The target is a MoaD/ThiS family protein.

Target sequence: MGSDMVETSVKTETITVEFTNLARVVAGVPDLEMEITPADTYSDIVQRLGEKYPDLVGVLIDHNGSTFLSSNMFIINNEMSDPVMVMDEHPRPGDRLTLVAVATGG

Starting minibinder: SPLSKEELIERIIERLKELIDNPDYLEVVARILKRVDKEYLERLVEIFKKDREFFEKFVKFITKNSPETVEKKEENFAAYIEYMILNYQ

Backbone model:
């Protein structure tokens, strides 16, 4: 027999949300580690952020609680720096999501 | 670059045709590029010339979303294009 199958320990799946610029000022912290499940969408993450940091609602998060205002978006901090455009998609465990308050050009 | 904004957009669209056949994407991207400041368009043209990997990333970024999503999110796509260029190293 080769090595016994090494079971990966069952850990809480997490992501990190990084706040920059206005979001960081309003949230009052540089980032937040959040537990997720496979069912959590980016829209669910936005809703949870608004619940934890109510001051984001009406500033970066729509009053509906589940979408961003204006051109605000999550950028996945990976080699590609992929933006999240479809909020019904799911974050992956270990993702670092930068909340960007983006003003389009001049 | 002495090119007009429209000429820059045409140059970018012609380049995108190398990898994008669907005219719905090209039409929407042309509208998105009109929202992007000329300075960023100038840089985008030059980056596309020297960096194939960036060009392919750009195409993937557009085409991994449906044309409907791209069209509904034109402001977000324009903002992200400027973000990519600002953070290009």
């Amino acid at each position: 027999m080769g090595s016994d199958m090494v079971e990966t320990s069952v850990k809480t799946e997490t992501i990190t949300v990084e706040f920059t610029n206005l979001a960081r000022v309003v949230a009052g912290v540089p980032d937040l580690e959040m537990e997720i499940t496979p069912a959590d969408t980016y829209s669910d993450i936005v809703q949870r952020l608004g619940e934890k940091y109510p001051d984001l609602v009406g500033v970066l998060i729509d009053h509906n609680g589940s979408t961003f205002l204006s051109s605000n978006m999550f950028i996945i901090n990976n080699e590609m720096s992929d933006p999240v455009m479809v909020m019904d998609e799911h974050p992956r465990p270990g993702d670092r999501l930068t909340l960007v308050a983006v003003a389009t050009g001049g | 670059s002495p090119l007009s904004k429209e000429e820059l957009i045409e140059r970018i669209i012609e380049r995108l045709k190398e990898l994008i056949d669907n005219p719905d994407y090209l039409e929407v991207v042309a509208r998105i590029l009109k929202r992007v400041d000329k300075e960023y368009l100038e840089r985008l043209v030059e980056i596309f010339k020297k960096d194939r990997e960036f060009f392919e990333k750009f195409v993937k970024f557009i085409t991994k979303n449906s044309p409907e999503t791209v069209e509904k999110k034109e402001e977000n796509f324009a903002a992200y294009i400027e973000y990519m260029i600002l953070n290009y190293q």

All structures and effects on binding here are computed, not measured, and reflect how a structure prediction model judges the interface.

## Mutant 1: positions 37 and 80

Changing the binder's aspartate 37 to glutamate and tyrosine 80 to valine gives a predicted loss against the start. Loop residue Asp37 originally rests on target Gly105, while Tyr80, in helix 5, lies across target Met73, Ile75 and Pro83 and hydrogen-bonds to the Ser81 backbone. The mutant cannot be placed reliably. Valine may be too short to cover that hydrophobic patch, though either mutation could be responsible.

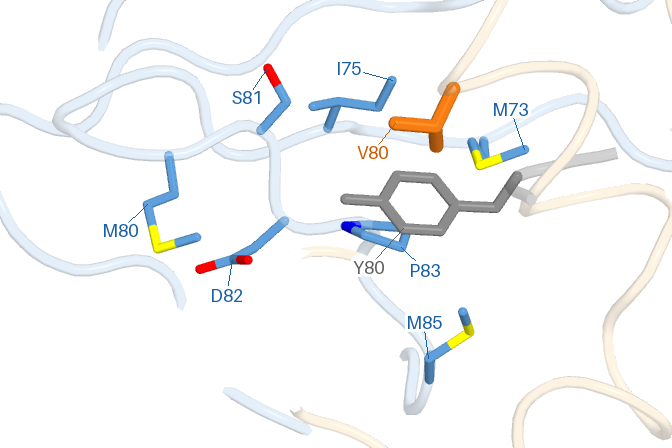
Tyrosine 80 to valine, with the old side chain gray, the new one orange and target residues, including Met73, Ile75 and Pro83, blue. Here and below, any dashes link polar atoms that lie close in one sampled model; the text goes by what most predictions agree on, which may be fewer bonds.

## Mutant 2: positions 37 and 80

With aspartate 37 to isoleucine and tyrosine 80 to leucine, predicted binding is again weaker than the start's. No dependable binding mode emerges. Leucine is hydrophobic, but it lacks the reach and hydroxyl that tyrosine brings to the target's Met73 patch, so shape may matter too.

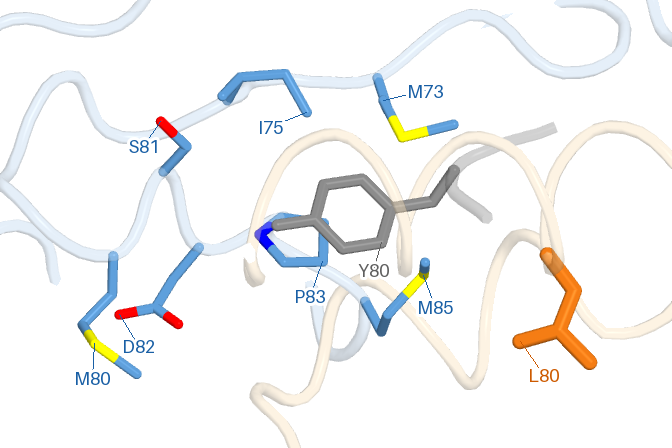
Tyrosine 80 to leucine, overlaid on the earlier pose near target Met73, Ile75 and Pro83.

## Mutant 3: positions 57 and 65

The mutant carrying lysine 57 to arginine and asparagine 65 to tyrosine is expected to be a stronger binder, and becomes the best design so far. In helix 4, Arg57 leans on target Met80 just as lysine did. The clearer difference is in the loop, where Asn65 only grazed target Met85 and Val86 and Tyr65 settles against both. Burying more nonpolar surface is a plausible explanation, although the mutations are not tested separately.

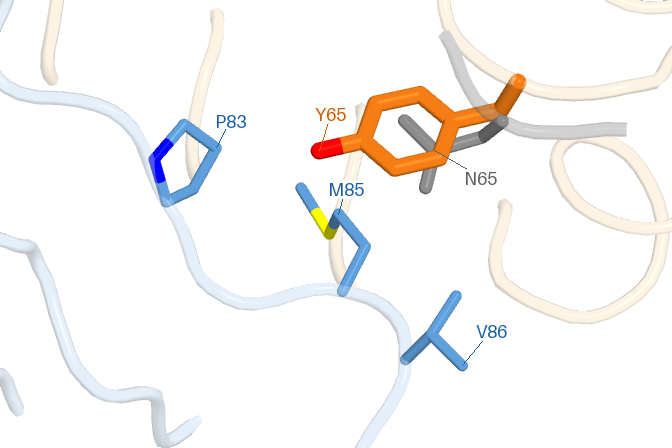
Asparagine 65 to tyrosine beside target Pro83, Met85 and Val86.

## Mutant 4: positions 77 and 80

Phenylalanine 77 to alanine and tyrosine 80 to methionine, both in helix 5, bring a large predicted gain and are carried forward. Ala77 nearly lets go of target Met85. The binder's Met80 gives up the hydrogen bond to target Ser81 but still covers Met73, Ile75 and Pro83, and also reaches the target's own Met80. Nearby, binder Phe61 now meets target Ser81, and binder Lys64 lies against Asp82 and hydrogen-bonds to the Pro83 backbone. Removing two rings may let helix 4 settle closer.

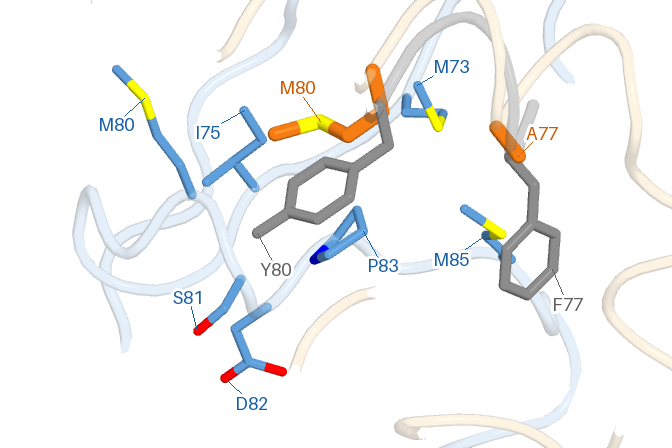
Tyrosine 80 to methionine and phenylalanine 77 to alanine, with target Met73, Ile75, Pro83 and Met85.

## Mutant 5: positions 35 and 60

Swapping arginine 35 to lysine and lysine 60 to arginine makes predicted binding much weaker than mutant 4's. Position 35, in helix 2, has no persistent target contact either way, while position 60, in helix 4, shifts from target Ser81 to Met80. Binder Phe61 loses target Ser81, Lys64 its salt bridge to Asp82, and Asn76 its contact with Met73. Preserving charge evidently does not guarantee the same fit.

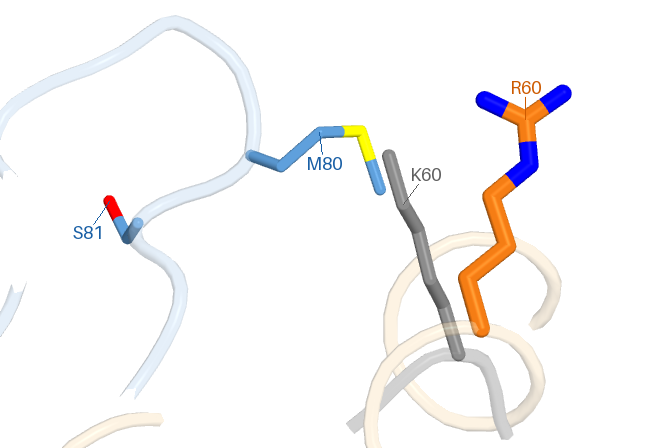
Lysine 60 to arginine near target Met80 and Ser81.

## Mutant 6: positions 65 and 76

Tyrosine 65 to leucine with asparagine 76 to serine produces a large predicted loss. In the best design so far, Tyr65 covers target Met85, Val86 and Glu89, hydrogen-bonding to Glu89 and the Met85 backbone, while Asn76 in helix 5 touches target Met73. The mutant's placement is uncertain, but leucine has no polar group to offer Glu89, and serine may fall short of Met73.

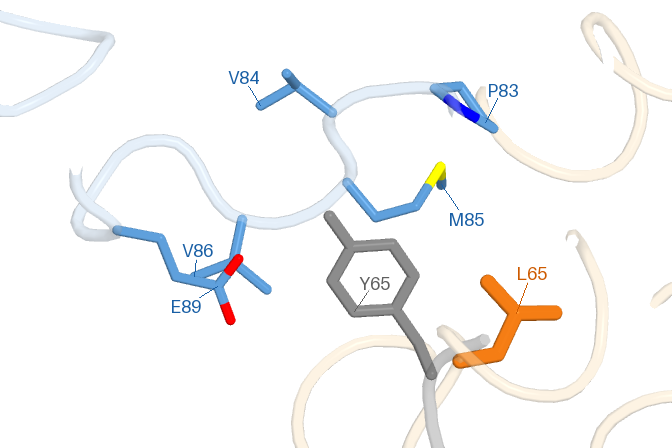
Tyrosine 65 to leucine beside target Met85, Val86 and Glu89.

## Mutant 7: positions 65, 73 and 80

Combining tyrosine 65 to arginine, lysine 73 to tyrosine and methionine 80 to tyrosine is expected to give a much weaker binder. Tyr65 and helix 5's Lys73 both lay against target Met85, and binder Met80 covered the Met73 patch. No trustworthy complex results. Since tyrosine fits position 80 in earlier designs, the changes around Met85 are the likelier suspects.

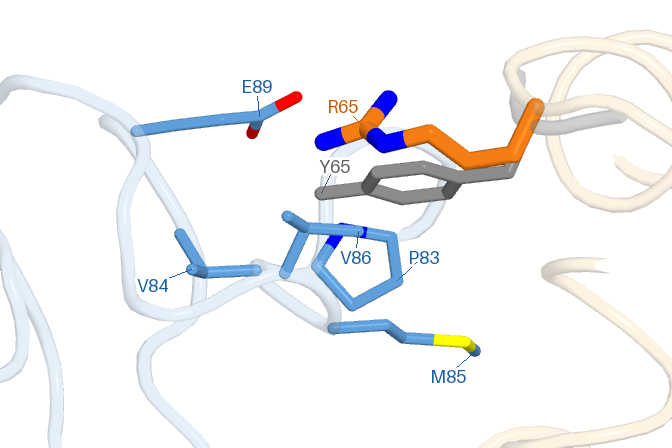
Tyrosine 65 to arginine, superimposed on the earlier pose beside target Met85, Val86 and Glu89.

## Mutant 8: positions 61, 65 and 79

Phenylalanine 61 to tryptophan, tyrosine 65 to glutamine and alanine 79 to tyrosine together cause a steep predicted loss. Phe61 fitted against target Ser81, Pro83 and Met85, and Ala79, in helix 5, against target Val102. Larger rings could crowd both sites, while glutamine removes the aromatic face over target Val86. With no convincing docked arrangement, this remains inference.

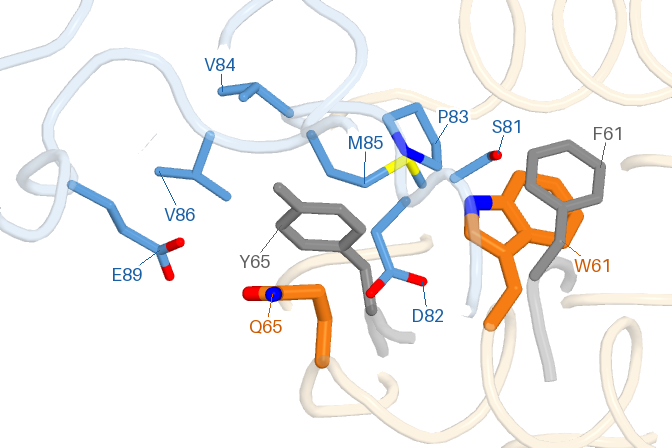
Tyrosine 65 to glutamine and phenylalanine 61 to tryptophan, with target Pro83, Met85, Val86 and Glu89.

## Mutant 9: positions 37, 64 and 75

After aspartate 37 to leucine, lysine 64 to isoleucine and glutamate 75 to serine, predicted binding is far weaker. Asp37 has no lasting contact in the best design so far, but Lys64 pairs with target Asp82 and bonds to the Pro83 backbone, and the Glu75 backbone in helix 5 bonds to target Ser71. The new contacts are unresolved. Isoleucine cannot form a salt bridge, which may contribute.

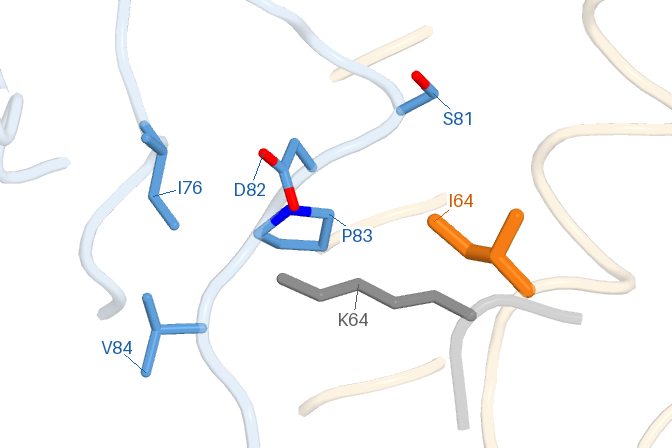
Lysine 64 to isoleucine, laid over the earlier pose near target Asp82 and Pro83.

## Mutant 10: positions 37 and 57

Aspartate 37 to lysine with arginine 57 to lysine leaves predicted binding about the same, so mutant 4 remains the best design so far. Lys37 just brushes target Gly106. Where Arg57 skimmed target Glu79 and Ser81, Lys57 forms a salt bridge with Glu79, but binder Tyr83 loses target Met80. These changes may offset each other.

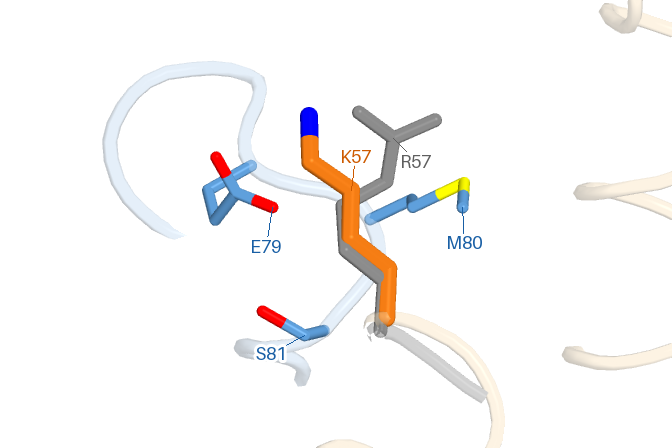
Arginine 57 to lysine near target Glu79, Met80 and Ser81.

## Mutant 11: positions 57 and 69

Mutating arginine 57 to proline and threonine 69 to lysine brings a large predicted loss. Both original residues touched the target only lightly, Thr69 from helix 5 at Val86, so their contacts do not explain it. The mutant finds no well-defined position. Proline lacks a backbone amide hydrogen and may distort helix 4, which carries Phe61 and Lys64.

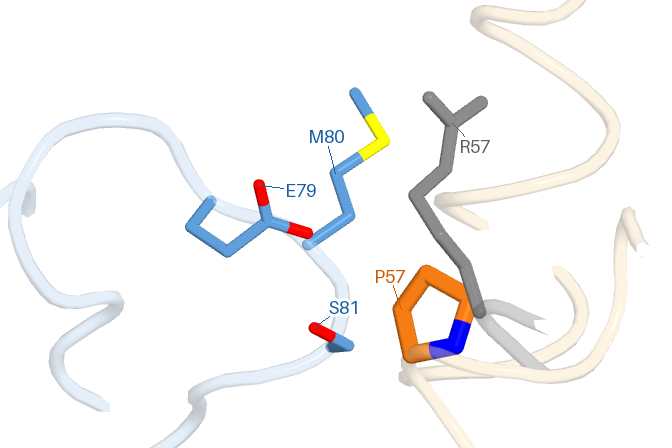
Arginine 57 to proline, overlaid on the earlier pose by target Glu79, Met80 and Ser81.

## Mutant 12: positions 37 and 82

With aspartate 37 to lysine and glutamate 82 to valine, the design is expected to be a much weaker binder. Glu82, in helix 5, hardly reached target Ala103 and Thr104, whereas Val82 sits against Val102 and Thr104. Lys37 meets target Gly105, and the backbones of binder residues 35 and 37 bond to the target's tail. Meanwhile, Phe61 loses target Ser81, and Lys64 loses its packing against Asp82 and its bond to Pro83. Engaging the tail may come at the expense of helix 4 here.

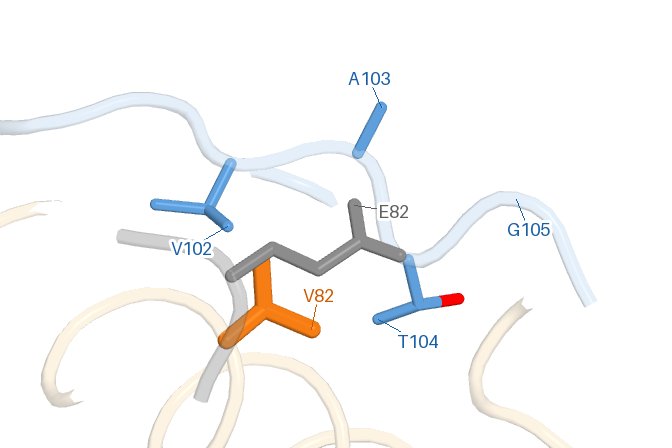
Glutamate 82 to valine beside target Val102, Ala103 and Thr104.

## Mutant 13: positions 65 and 69

Tyrosine 65 to methionine and threonine 69 to tryptophan sharply weaken predicted binding. The complex is too uncertain to read. Methionine cannot reproduce tyrosine's hydrogen bond to target Glu89, and tryptophan may be too bulky where threonine just reached target Val86.

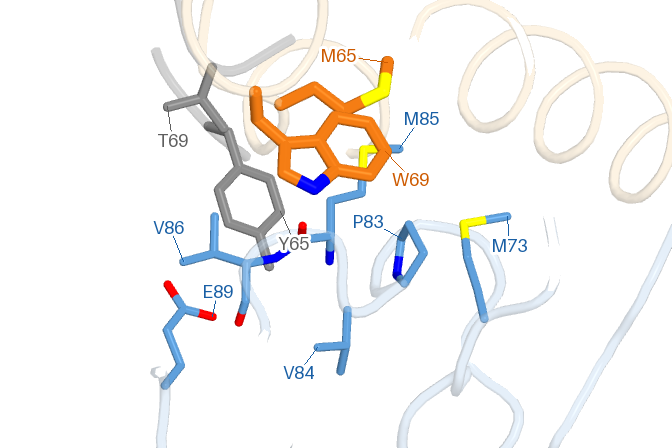
Tyrosine 65 to methionine and threonine 69 to tryptophan, placed on the earlier pose near target Met85, Val86 and Glu89.

## Mutant 14: positions 73 and 76

For lysine 73 to methionine plus asparagine 76 to isoleucine, the result is a large predicted loss. Lys73 lay along target Met85 and Asn76 against target Met73. Hydrophobic replacements might seem to suit methionine neighbours, yet the mutant has no reliable placement, and the old contacts do not reveal why.

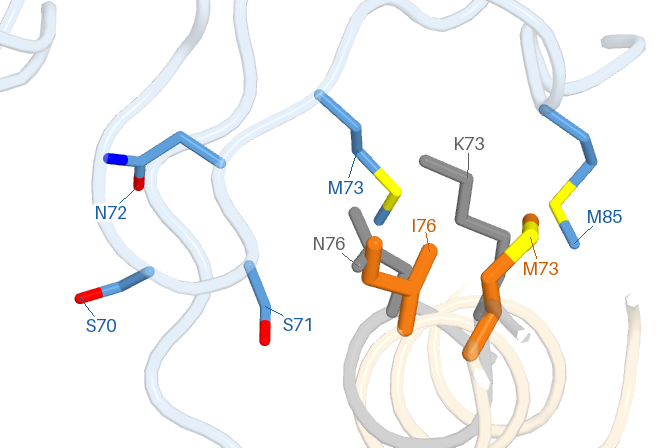
Asparagine 76 to isoleucine and lysine 73 to methionine, with target Asn72, Met73 and Met85.

## Mutant 15: positions 75 and 82

Glutamate 75 to aspartate and glutamate 82 to glutamine leave predicted binding much weaker. Gln82 gains a hydrogen bond to the target's Ala103 backbone, but position 75 loses its backbone bond to target Ser71. Binder Phe61 also parts from Ser81, Lys64 loses its salt bridge, and the two chains' Met80 residues separate, suggesting a shift across the interface.

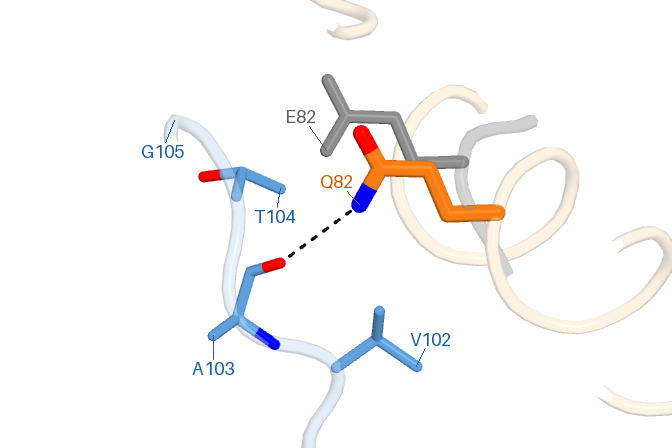
Glutamate 82 to glutamine near target Val102, Ala103 and Thr104.

## Mutant 16: positions 77, 80 and 82

Alanine 77 to tyrosine, methionine 80 to tyrosine and glutamate 82 to valine yield a predicted gain over mutant 4, making this the best design so far. Tyr77 restores packing against target Met85. Tyr80 covers target Met73, Ile75 and Pro83 and regains the Ser81 backbone bond, while Val82 rests on target Val102 and Thr104. The backbones of binder Arg35 and Asp37 bond to Thr104, and Lys73 bonds to the Met85 backbone, although Phe61 leaves Ser81 and Lys64 leaves Asp82.

Val82 also appeared in mutant 12, and Tyr80 in mutant 7, both predicted losses, so context seems to matter. Perhaps the paired tyrosines secure the central patch while the tail is engaged.

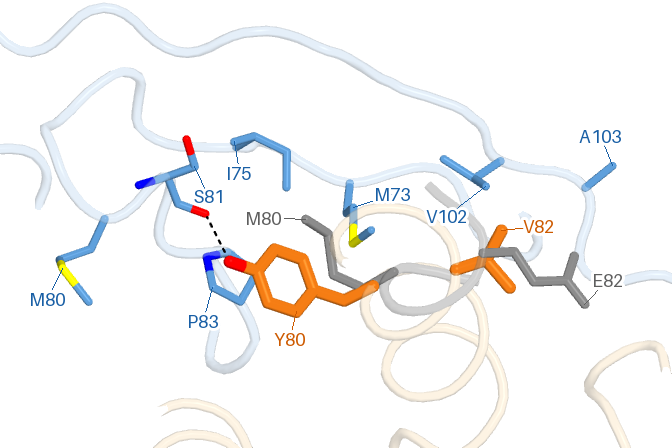
Methionine 80 to tyrosine and glutamate 82 to valine, with target Met73, Ile75, Ser81, Pro83 and Val102.

## Mutant 17: positions 78 and 83

Adding alanine 78 to tyrosine and tyrosine 83 to serine, both in helix 5, is expected to make a far weaker binder than mutant 16. Tyr78 touches target Thr104, as alanine already did, while Ser83 abandons target Ile75 and Val102. Binder Ala79 picks up Val102, but Arg35 and Asp37 lose their bonds to Thr104. Lost hydrophobic cover and crowding of the tail could both contribute.

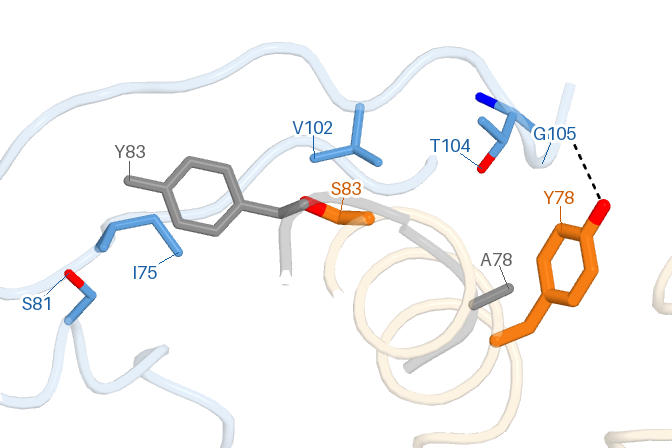
Alanine 78 to tyrosine and tyrosine 83 to serine near target Ile75, Val102 and Thr104.

## Mutant 18: positions 65, 80 and 82

Tyrosine 65 to arginine, tyrosine 80 to phenylalanine and valine 82 to isoleucine amount to a predicted loss. Arg65 keeps target Val86 and forms a salt bridge with Glu89 but releases Met85. Phe80 retains the hydrophobic contacts without the bond to target Ser81. Ile82 touches the same residues as valine, yet binder Arg35 and Asp37 lose their bonds to target Thr104, and Ala78 its packing there. The larger side chain may nudge the tail away.

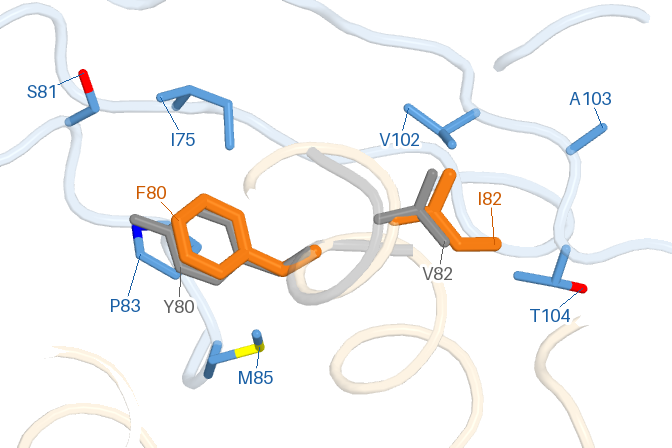
Tyrosine 80 to phenylalanine and valine 82 to isoleucine, with target Ile75, Ser81, Pro83, Val102 and Thr104.

## What the target wants

Mutant 16 is the best design overall, with much stronger predicted binding than the start. Its net mutations are lysine 57 to arginine, asparagine 65 to tyrosine, phenylalanine 77 to tyrosine and glutamate 82 to valine.

Final sequence: SPLSKEELIERIIERLKELIDNPDYLEVVARILKRVDKEYLERLVEIFKKDREFFERFVKFITKYSPETVEKKEENYAAYIVYMILNYQ

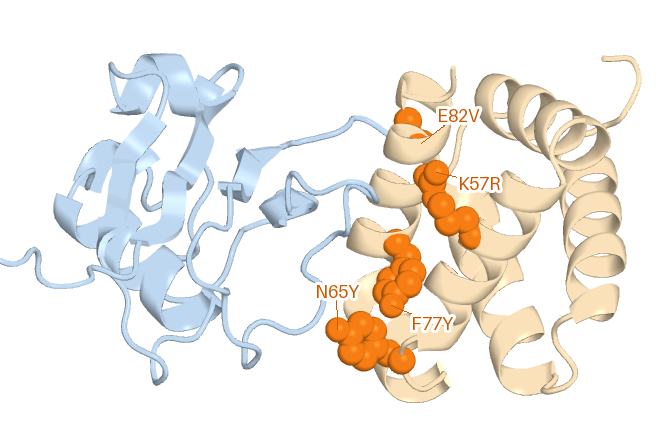
The final complex, with the target pale blue, the binder pale orange and side chains differing from the start as orange spheres.

The predictions favor aromatic cover over the target's hydrophobic surface: binder Tyr80 over Met73, Ile75 and Pro83, Tyr83 over Ile75 and Val102, and Phe61, Tyr65 and Tyr77 around Met85. Tyrosine seems especially suited to positions 65 and 80, where it can also hydrogen-bond to target Glu89 and the Ser81 backbone, respectively. Methionine at 80 with alanine at 77 is another favored arrangement. At the target's tail, the preferred combination has compact Ala78 and Val82 on the binder, with the backbones of residues 35 and 37 bonding to target Thr104.

Because every mutant combines mutations, individual assignments remain tentative. Still, the predictions argue against replacing binder Tyr65, shrinking Tyr83, placing valine or leucine at 80, adding bulky rings at 78 or 79, or putting proline in helix 4. They favor reaching for the tail when the packing around target Met85 and Pro83 is well supported.